# Substitutions in a minibinder against a Rhizobiaceae TIGR01244 family protein

The starting design is a helical minibinder of 80 residues that lies across helices and loops of its target, a TIGR01244 family protein from Rhizobiaceae. All structures and outcomes here are computed, and none has been confirmed by experiment.

Target sequence: MQVRDITPNFHVTGQLRPADISKAAEAGYCAVICMRPDGEGWGQPKFSEIEAAGKASNIAVHYIPVGGPAVPMEQARKLRALLNETEGPVLAFCASGQRCAGLYQMAQQFGG

Starting design: QSEAERLLGLTKEDIEEIKALAKELGLPLYYVFWYVLDFKGYEGDEEKRREILRSARRMARRFKSVDEAEEERMRRFLDQ

The two are predicted to dock like this:
Amino acid sequence: MQVRDITPNFHVTGQLRPADISKAAEAGYCAVICMRPDGEGWGQPKFSEIEAAGKASNIAVHYIPVGGPAVPMEQARKLRALLNETEGPVLAFCASGQRCAGLYQMAQQFGG
Amino acid sequence: QSEAERLLGLTKEDIEEIKALAKELGLPLYYVFWYVLDFKGYEGDEEKRREILRSARRMARRFKSVDEAEEERMRRFLDQ
């Protein structure tokens, strides 16, 4: 799992599998954000599988898809609101992490 | 320098690619934008680029209508 720290509390990575969610919990993340829309790639786990793994590991899992029909400014607002309510490090993922980093920068424009 | 250049480090070439792909694919700027961002993680990898475009086309089938306000906002984001 190759993770990039955008800030001390916002980290991004590529596609996670359900088994990686327990590792994120063990690493001390307060939440995982799935930013990859379902049905985007071959062999991609569905969000429901990631969500179930989160419940099994007692870590919050959120769905803020970036790509497909999602409207960027709506998703940026959702991310801003989530970050305002979260105390501690958050791990976001999409296919490569690049969209997660971009959405984070856009979300910073809304302020707290 | 546009907001896209300032906030995301996009180049003028990236911005022109977003516009060109949107026109080529018949898709909104705000849709294509994300997939061009993905390309930057894989510069020089033509097979990965084709794979990303296939994903973009697949996801486009779920697209029912253009959000004109978001499209105009994206145009400003790229140009201003």
């Amino acid at each position: 799992m190759q993770v990039r720290d955008i800030t001390p509390n916002f980290h991004v990575t590529g596609q996670l599998r359900p088994a990686d969610i327990s590792k994120a919990a063990e690493a001390g993340y307060c939440a995982v954000i799935c930013m990859r829309p379902d049905g985007e790639g071959w062999g991609q786990p569905k969000f429901s599988e990631i969500e179930a793994a989160g419940k099994a590991s007692n870590i919050a899992v959120h769905y803020i898809p970036v790509g497909g029909p999602a409207v960027p400014m709506e998703q940026a607002r959702k991310l801003r609101a989530l970050l305002n309510e979260t105390e501690g490090p958050v791990l976001a993922f999409c296919a490569s992490g690049q969209r997660c980093a971009g959405l984070y920068q856009m979300a910073q424009q809304f302020g707290g | 320098q546009s907001e896209a250049e300032r906030l995301l480090g996009l180049t003028k070439e990236d911005i022109e690619e977003i516009k060109a792909l949107a026109k080529e694919l018949g898709l909104p700027l705000y849709y294509v934008f994300w997939y061009v961002l993905d390309f930057k993680g894989y510069e020089g990898d033509e097979e990965k680029r084709r794979e990303i475009l296939r994903s973009a086309r697949r996801m486009a089938r779920r697209f029912k209508s253009v959000d004109e306000a978001e499209e105009e906002r994206m145009r400003r984001f790229l140009d201003q």

Binder helix 3 occupies the middle of the site, with Trp34 in a largely hydrophobic pocket and Asp38 paired with target Arg99. Helix 1 rests on the target helix running through Gly102 and Gln109, helix 4 meets the loop around target Glu40, and helix 5 covers target Val71 to Met73.

## Round 1: leucine 8 to phenylalanine, tyrosine 30 to leucine, tyrosine 31 to phenylalanine, tyrosine 35 to tryptophan

Binder Leu8 touches target Gly102 and Gln105, while Tyr30 and Tyr31 touch target Pro72 and Gly68 respectively. Tyr35 hydrogen-bonds to target Glu40 and Gly68.

Judged against the starting design, these substitutions confer greatly diminished predicted binding. No reliable pose emerges, possibly because the larger rings at 8 and 35 crowd the target.

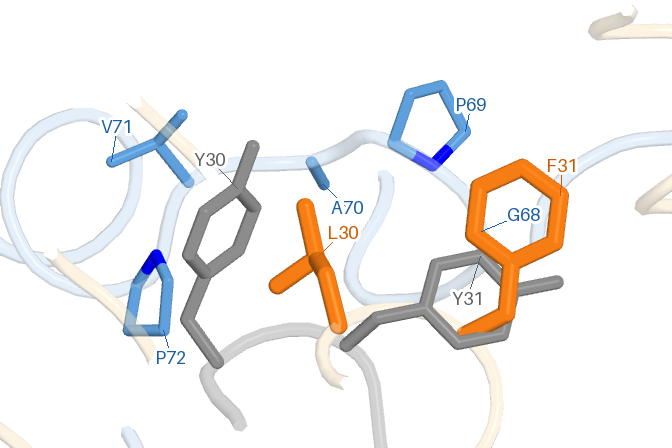
Tyrosine 30 to leucine and tyrosine 31 to phenylalanine, with old side chains gray, new ones orange and target Gly68 to Pro72 blue. Throughout, dashed lines are the polar contacts of just the one model drawn; the text follows the consensus of the predictions, so the two can differ.

## Round 2: methionine 59 to alanine, arginine 62 to methionine

In helix 4, Met59 lies against target Pro37, Glu40 and Gly68, and Arg62 hydrogen-bonds to the backbone of the target's Asp38.

The variant is predicted to engage the target far less strongly than the running best. Neither new residue holds a contact, and binder Tyr35 and Arg58 lose their hydrogen bonds to target Glu40, suggesting that the original pair braces this edge.

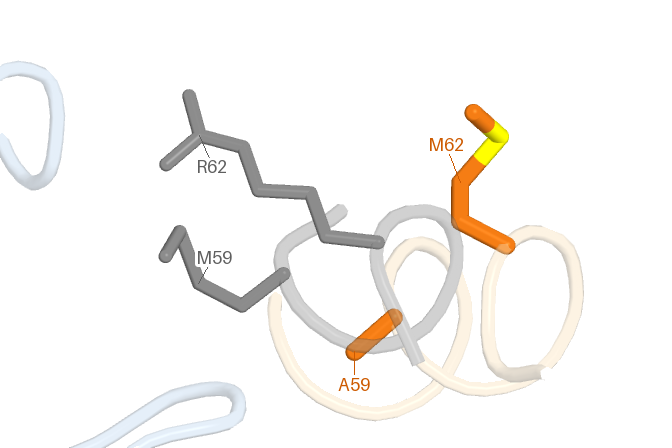
Methionine 59 to alanine and arginine 62 to methionine, with the old binder laid onto the new pose.

## Round 3: leucine 7 to lysine, tyrosine 31 to tryptophan, aspartate 38 to glutamate, glutamate 70 to aspartate

Leu7 touches target Gln109, Tyr31 touches target Gly68, binder Asp38 forms a salt bridge with target Arg99, and Glu70 spans target Val71 to Met73.

The variant's modelled grip loosens sharply. Glu38 keeps the salt bridge and hydrogen-bonds to target Ser96, but Asp70 reaches only target Val71. That shorter reach may contribute to the loss.

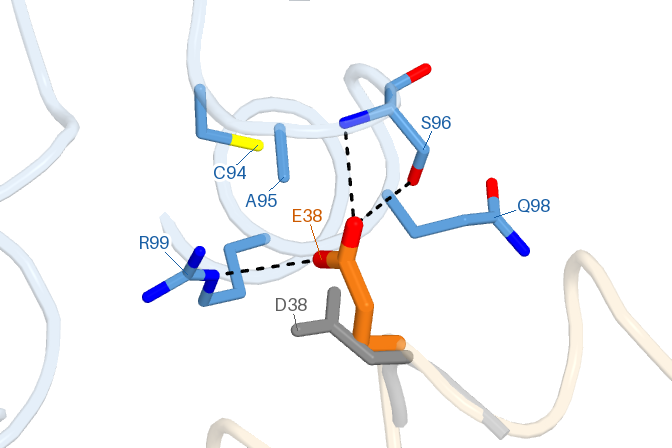
Aspartate 38 to glutamate, near target Ser96 and Arg99.

## Round 4: leucine 8 to tyrosine, methionine 59 to glutamine, arginine 62 to glutamine, glutamate 70 to arginine

Leu8 sits against target Gly102, Met59 and Arg62 against the target's Glu40 loop, and Glu70 around target Pro72.

Against the running best, the set confers much weaker predicted binding. The binder cannot be placed with confidence, perhaps because three contact patches change at once.

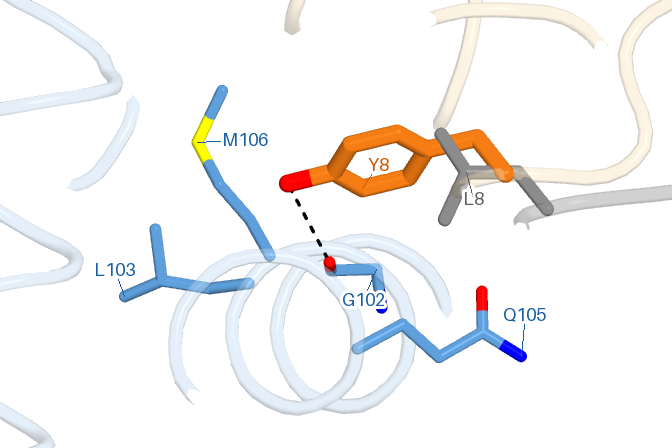
Leucine 8 to tyrosine, near target Gly102 and Gln105.

## Round 5: leucine 37 to tyrosine, glutamate 70 to leucine

Leu37 in helix 3 grazes target Gln98, Arg99 and Gly102. Glu70 in helix 5 covers target Val71 to Met73.

The variant is expected to engage the target less strongly than the running best. Tyr37 settles against target Gln98 and Gly102, but Leu70 misses target Pro72 and binder Met59 leaves target Pro37. The added packing apparently fails to offset these losses.

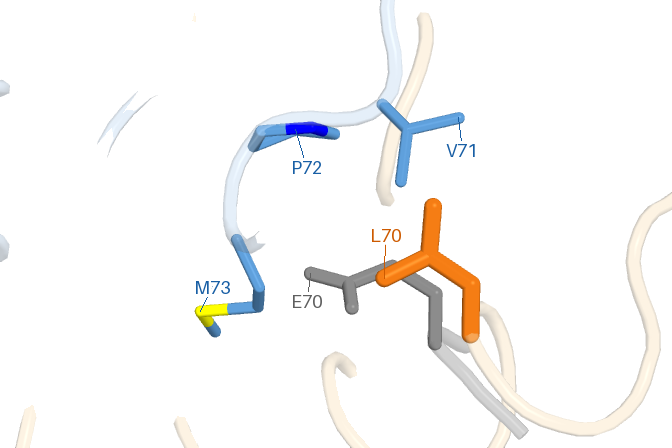
Glutamate 70 to leucine, beside target Val71, Pro72 and Met73.

## Round 6: glutamate 3 to leucine, glutamine 80 to valine

Neither Glu3 in helix 1 nor Gln80 at the binder's end has a lasting target contact.

The variant's predicted grip tightens, and it becomes the running best. Leu3 only brushes target Gln109, and Val80 stays clear. Binder Tyr35 gains packing against target Glu40 and Gly67, and Leu37 against target Gln98, so the benefit may come indirectly from how helix 3 sits.

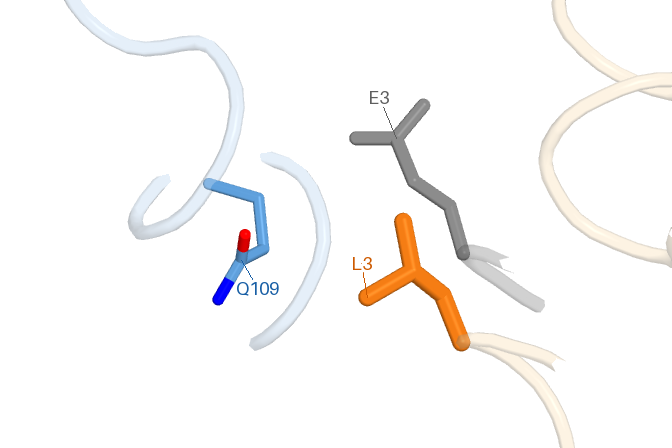
Glutamate 3 to leucine, near target Gln109.

## Round 7: leucine 8 to arginine, lysine 40 to valine

Leu8 rests on target Gly102 and Gln105, while Lys40 in helix 3 just reaches target Gln98.

Compared with the running best, the pair confers greatly reduced computed binding. Arg8 retains only target Gly102, Val40 has no stable contact, and binder Leu7 leaves target Gln109. A long, charged side chain probably fits this helix face less well than leucine.

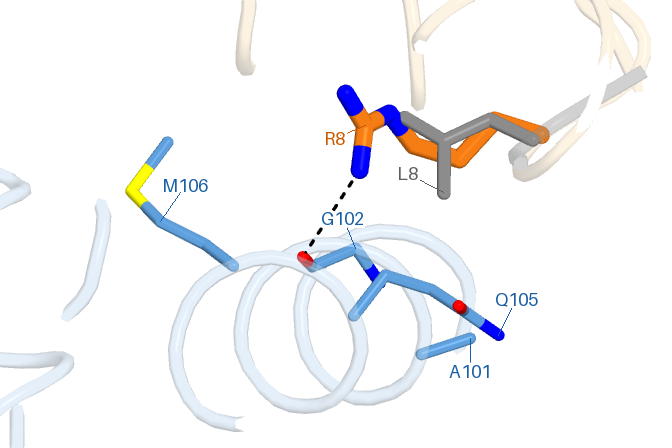
Leucine 8 to arginine, near target Gly102 and Gln105.

## Round 8: leucine 7 to isoleucine, leucine 8 to proline

Together these helix 1 leucines cover target Gly102, Gln105 and Gln109.

The modelled variant engages the target far less strongly than the running best. Ile7 moves to target Gly102 and Gln105, and the Pro8 backbone hydrogen-bonds to target Gln98. Proline lacks the amide hydrogen that a helix uses, so it may distort helix 1.

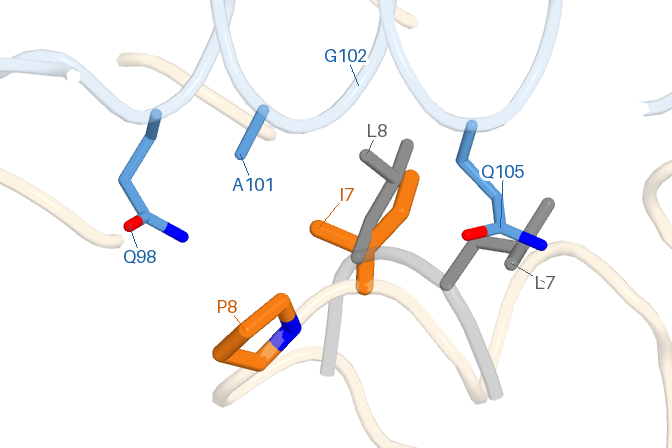
Leucine 7 to isoleucine and leucine 8 to proline near target Gln98, Gly102 and Gln105, with the old binder laid onto the new pose.

## Round 9: tryptophan 34 to phenylalanine, alanine 69 to serine

Trp34 fills the pocket formed by target Val66, Gly67, Pro72, Arg99, Gly102, Leu103 and Met106. Ala69 in helix 5 is off the interface.

The computed grip tightens, and both substitutions are carried forward. Phe34 keeps the pocket contacts except the glycines, while Ser69 stays clear. Binder Met74 and Phe77 now reach target Met106 and Phe110 respectively. The smaller ring may let helix 5 settle closer, though its effect is not isolated.

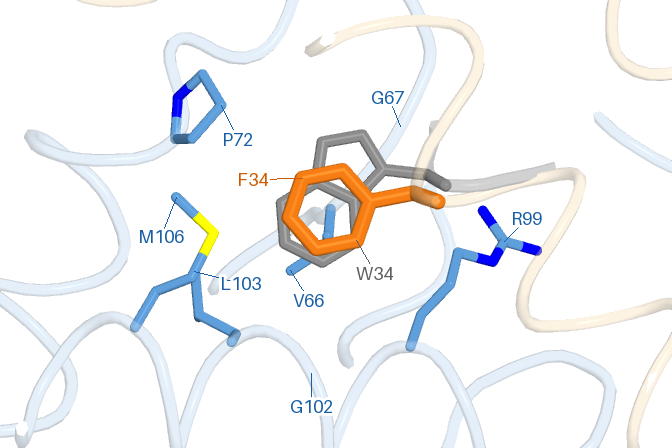
Tryptophan 34 to phenylalanine, among target Val66, Pro72, Arg99, Leu103 and Met106.

## Round 10: phenylalanine 33 to tyrosine, lysine 40 to leucine

In helix 3, Phe33 skims target Met106 and Lys40 now leans on target Gln98.

Judged against the running best, these substitutions confer much poorer predicted binding. Tyr33 grazes target Gly102, Leu40 loses target Gln98, and binder Met74 leaves target Met106. Either the added hydroxyl or the loss of lysine's reach could be responsible.

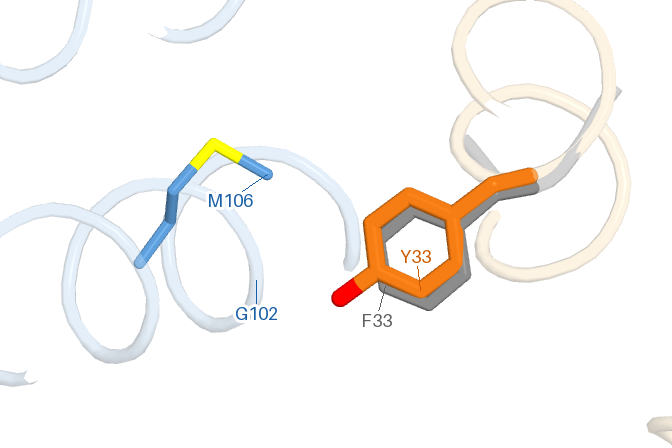
Phenylalanine 33 to tyrosine, near target Gly102 and Met106.

## Round 11: leucine 37 to aspartate, phenylalanine 63 to tyrosine, aspartate 67 to tyrosine, glutamate 70 to isoleucine

Leu37 touches target Gln98. In a binder loop, Phe63 brushes target Gly68 and Pro69, and Asp67 brushes target Val71. Glu70 covers target Val71 to Met73, hydrogen-bonding to the latter's backbone.

The variant is predicted to engage the target far more weakly than the running best. It has no dependable pose; a charge at 37 and the missing hydrogen-bond acceptor at 70 are plausible causes.

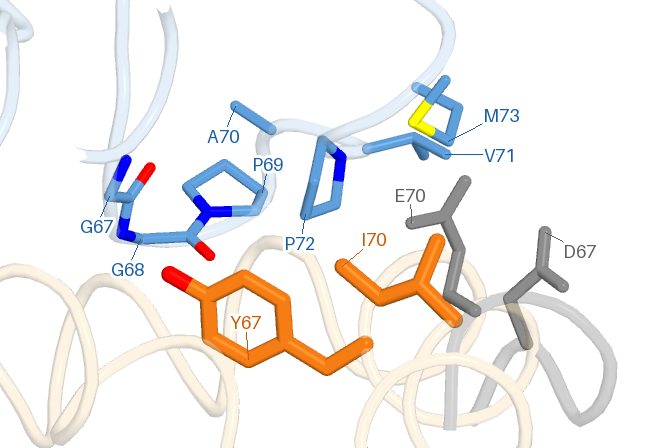
Glutamate 70 to isoleucine and aspartate 67 to tyrosine near target Gly67 to Met73, with the variant laid onto the earlier design's pose.

## Round 12: leucine 37 to histidine, lysine 40 to tyrosine

Both binder residues lie against target Gln98.

The predicted grip loosens greatly. His37 keeps that contact and adds a hydrogen bond to the glutamine's backbone, while Tyr40 hardly reaches it. The new bond may not repay the cost of removing water from a polar ring.

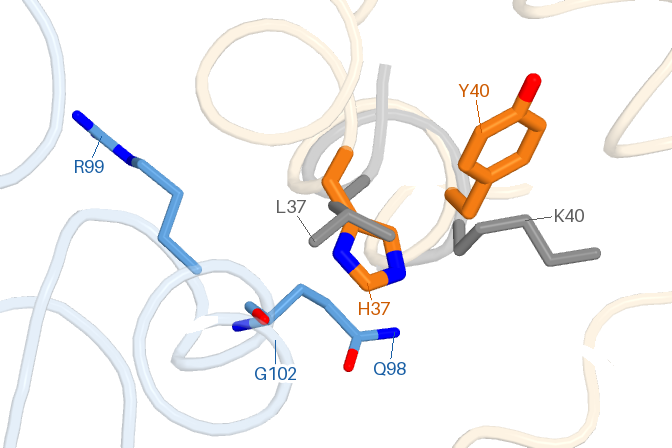
Leucine 37 to histidine and lysine 40 to tyrosine, near target Gln98, Arg99 and Gly102.

## Round 13: isoleucine 18 to valine, alanine 20 to arginine

Both positions are in binder helix 2, without stable target contacts.

Relative to the running best, the pair confers essentially no change in predicted binding and is not kept. The new residues also stay off the target, which probably explains the tolerance.

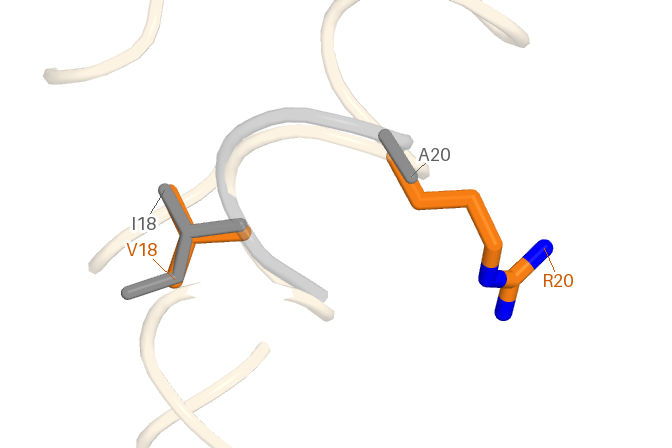
Isoleucine 18 to valine and alanine 20 to arginine, with no target residue close enough to draw.

## Round 14: glycine 41 to leucine, glutamate 70 to aspartate

Gly41 in helix 3 lightly touches target Gln98, and Glu70 spans target Val71 to Met73.

The variant is computed to engage the target far less strongly than the running best. Asp70 keeps the hydrogen bond to target Met73 but loses target Val71. Leu41 meets target Ser96, and binder Tyr42 loses its hydrogen bond to the target Ala95 backbone, possibly through crowding.

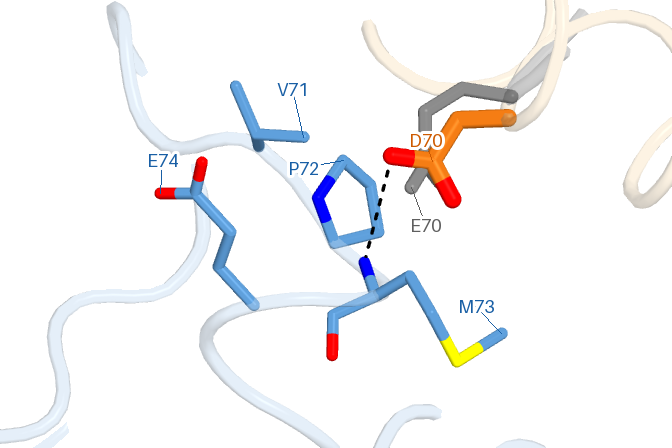
Glutamate 70 to aspartate, beside target Val71 to Glu74.

## Round 15: leucine 7 to tyrosine, leucine 37 to isoleucine

Leu7 contacts target Gln105 and Gln109, and Leu37 contacts target Gln98.

The modelled grip loosens sharply. Both replacements keep the same partners, so the contacts do not explain the result.

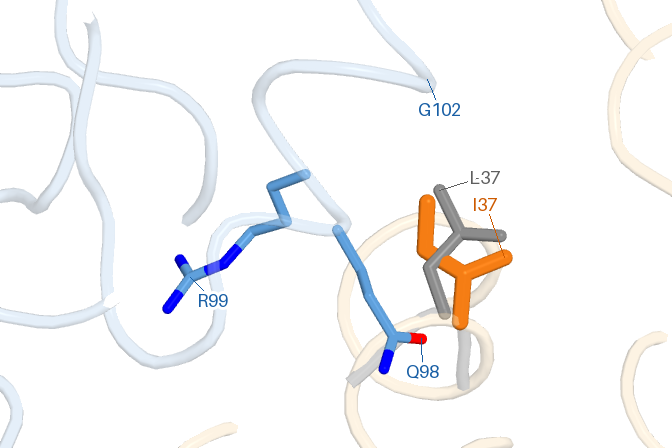
Leucine 37 to isoleucine, near target Gln98, Arg99 and Gly102.

## Round 16: phenylalanine 34 to glutamine, tyrosine 35 to leucine, glutamate 70 to tryptophan, phenylalanine 77 to aspartate

Phe34 occupies the pocket, Tyr35 hydrogen-bonds to target Glu40 and Gly68, Glu70 bonds to target Met73, and Phe77 covers target Met106 and Phe110.

Against the running best, the set confers greatly diminished predicted binding, with no trustworthy pose. Polar groups at 34 and 77 probably suit their hydrophobic surroundings poorly, although any of the four substitutions could contribute.

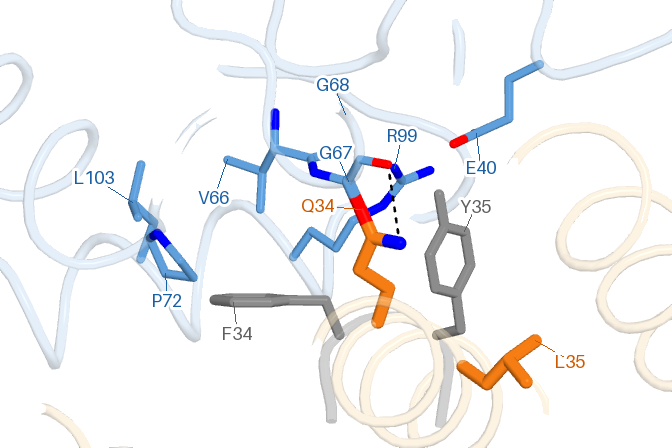
Phenylalanine 34 to glutamine and tyrosine 35 to leucine, near target Glu40, Val66, Pro72 and Leu103.

## Round 17: phenylalanine 39 to methionine, alanine 56 to leucine

Neither Phe39 in helix 3 nor Ala56 in helix 4 consistently touches the target.

The variant is expected to engage the target about as strongly as the running best, which stays in place. Both new residues remain off the interface, and contacts gained by binder Tyr35, Asp38 and Tyr42 apparently add little.

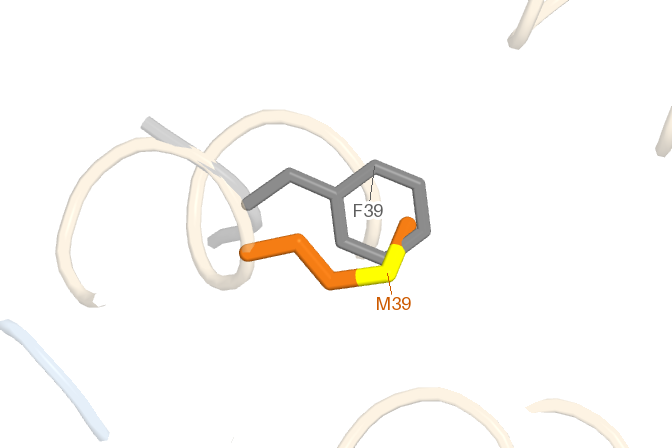
Phenylalanine 39 to methionine, with no target residue close enough to draw.

## Round 18: alanine 20 to arginine, aspartate 38 to asparagine, phenylalanine 39 to methionine, aspartate 67 to asparagine

Binder Asp38 hydrogen-bonds to target Ser96 and forms the salt bridge with target Arg99. Asp67 grazes target Val71, while Ala20 and Phe39 hold no contacts.

The predicted grip tightens, and all four substitutions are kept. Only Asn38 steadily touches the target, packing against Arg99 and hydrogen-bonding to it. The pose shifts: binder Tyr31 moves from target Gly68 to Pro72, Phe33 and Phe34 gain target Gly102, and Tyr35 releases target Glu40. Arg20 and Met39 appear earlier in neutral rounds, which points toward one or both asparagines without proving it.

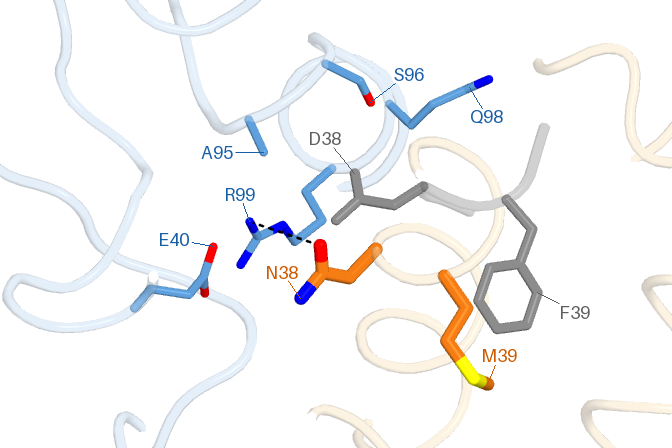
Aspartate 38 to asparagine and phenylalanine 39 to methionine, near target Glu40, Ser96 and Arg99.

## The final design

The best design combines the substitutions of rounds 6, 9 and 18. Its predicted binding is far better than the starting design's, and its interface is modelled with confidence.

Final sequence: QSLAERLLGLTKEDIEEIKRLAKELGLPLYYVFFYVLNMKGYEGDEEKRREILRSARRMARRFKSVNESEEERMRRFLDV

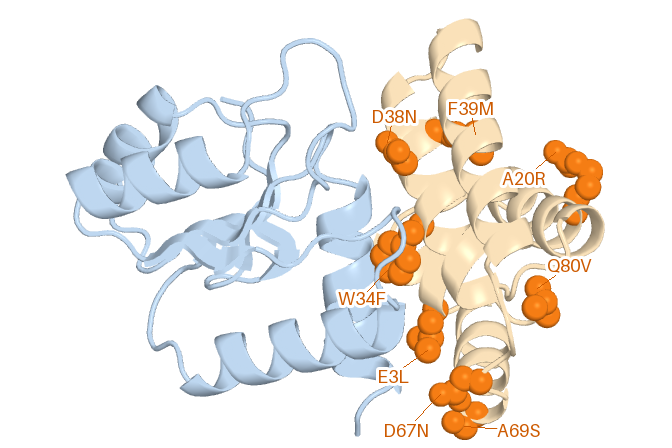
The whole final complex, with the target pale blue, the binder pale orange and side chains that differ from the start as orange spheres.

## What the target wants from a binder

The predictions favor an aromatic ring at binder position 34, phenylalanine in the best design, against target Val66, Pro72, Leu103 and Met106. Around it, binder Tyr30 and Tyr31 cover target Pro72, Tyr35 meets target Gly67, and Tyr42 hydrogen-bonds to target Arg36. Position 38 supplies a short polar partner for target Arg99 and need not be charged.

On the flanks, they favor leucines at binder positions 7, 8 and 37 along the target helix from Gln98 to Gln109, and glutamate at 70 beside target Met73. Binder Arg73, Met74 and Phe77 pack around target Phe110.

The predictions argue against proline in helix 1, charged side chains in place of those leucines, and polar replacements for the rings at 34 and 77. Every variant that alters Leu7, Leu8, Leu37, Lys40 or Glu70 fares worse, even with conservative replacements, as do both that alter Met59 and Arg62. Because substitutions always come in groups, these preferences for individual positions remain inferences.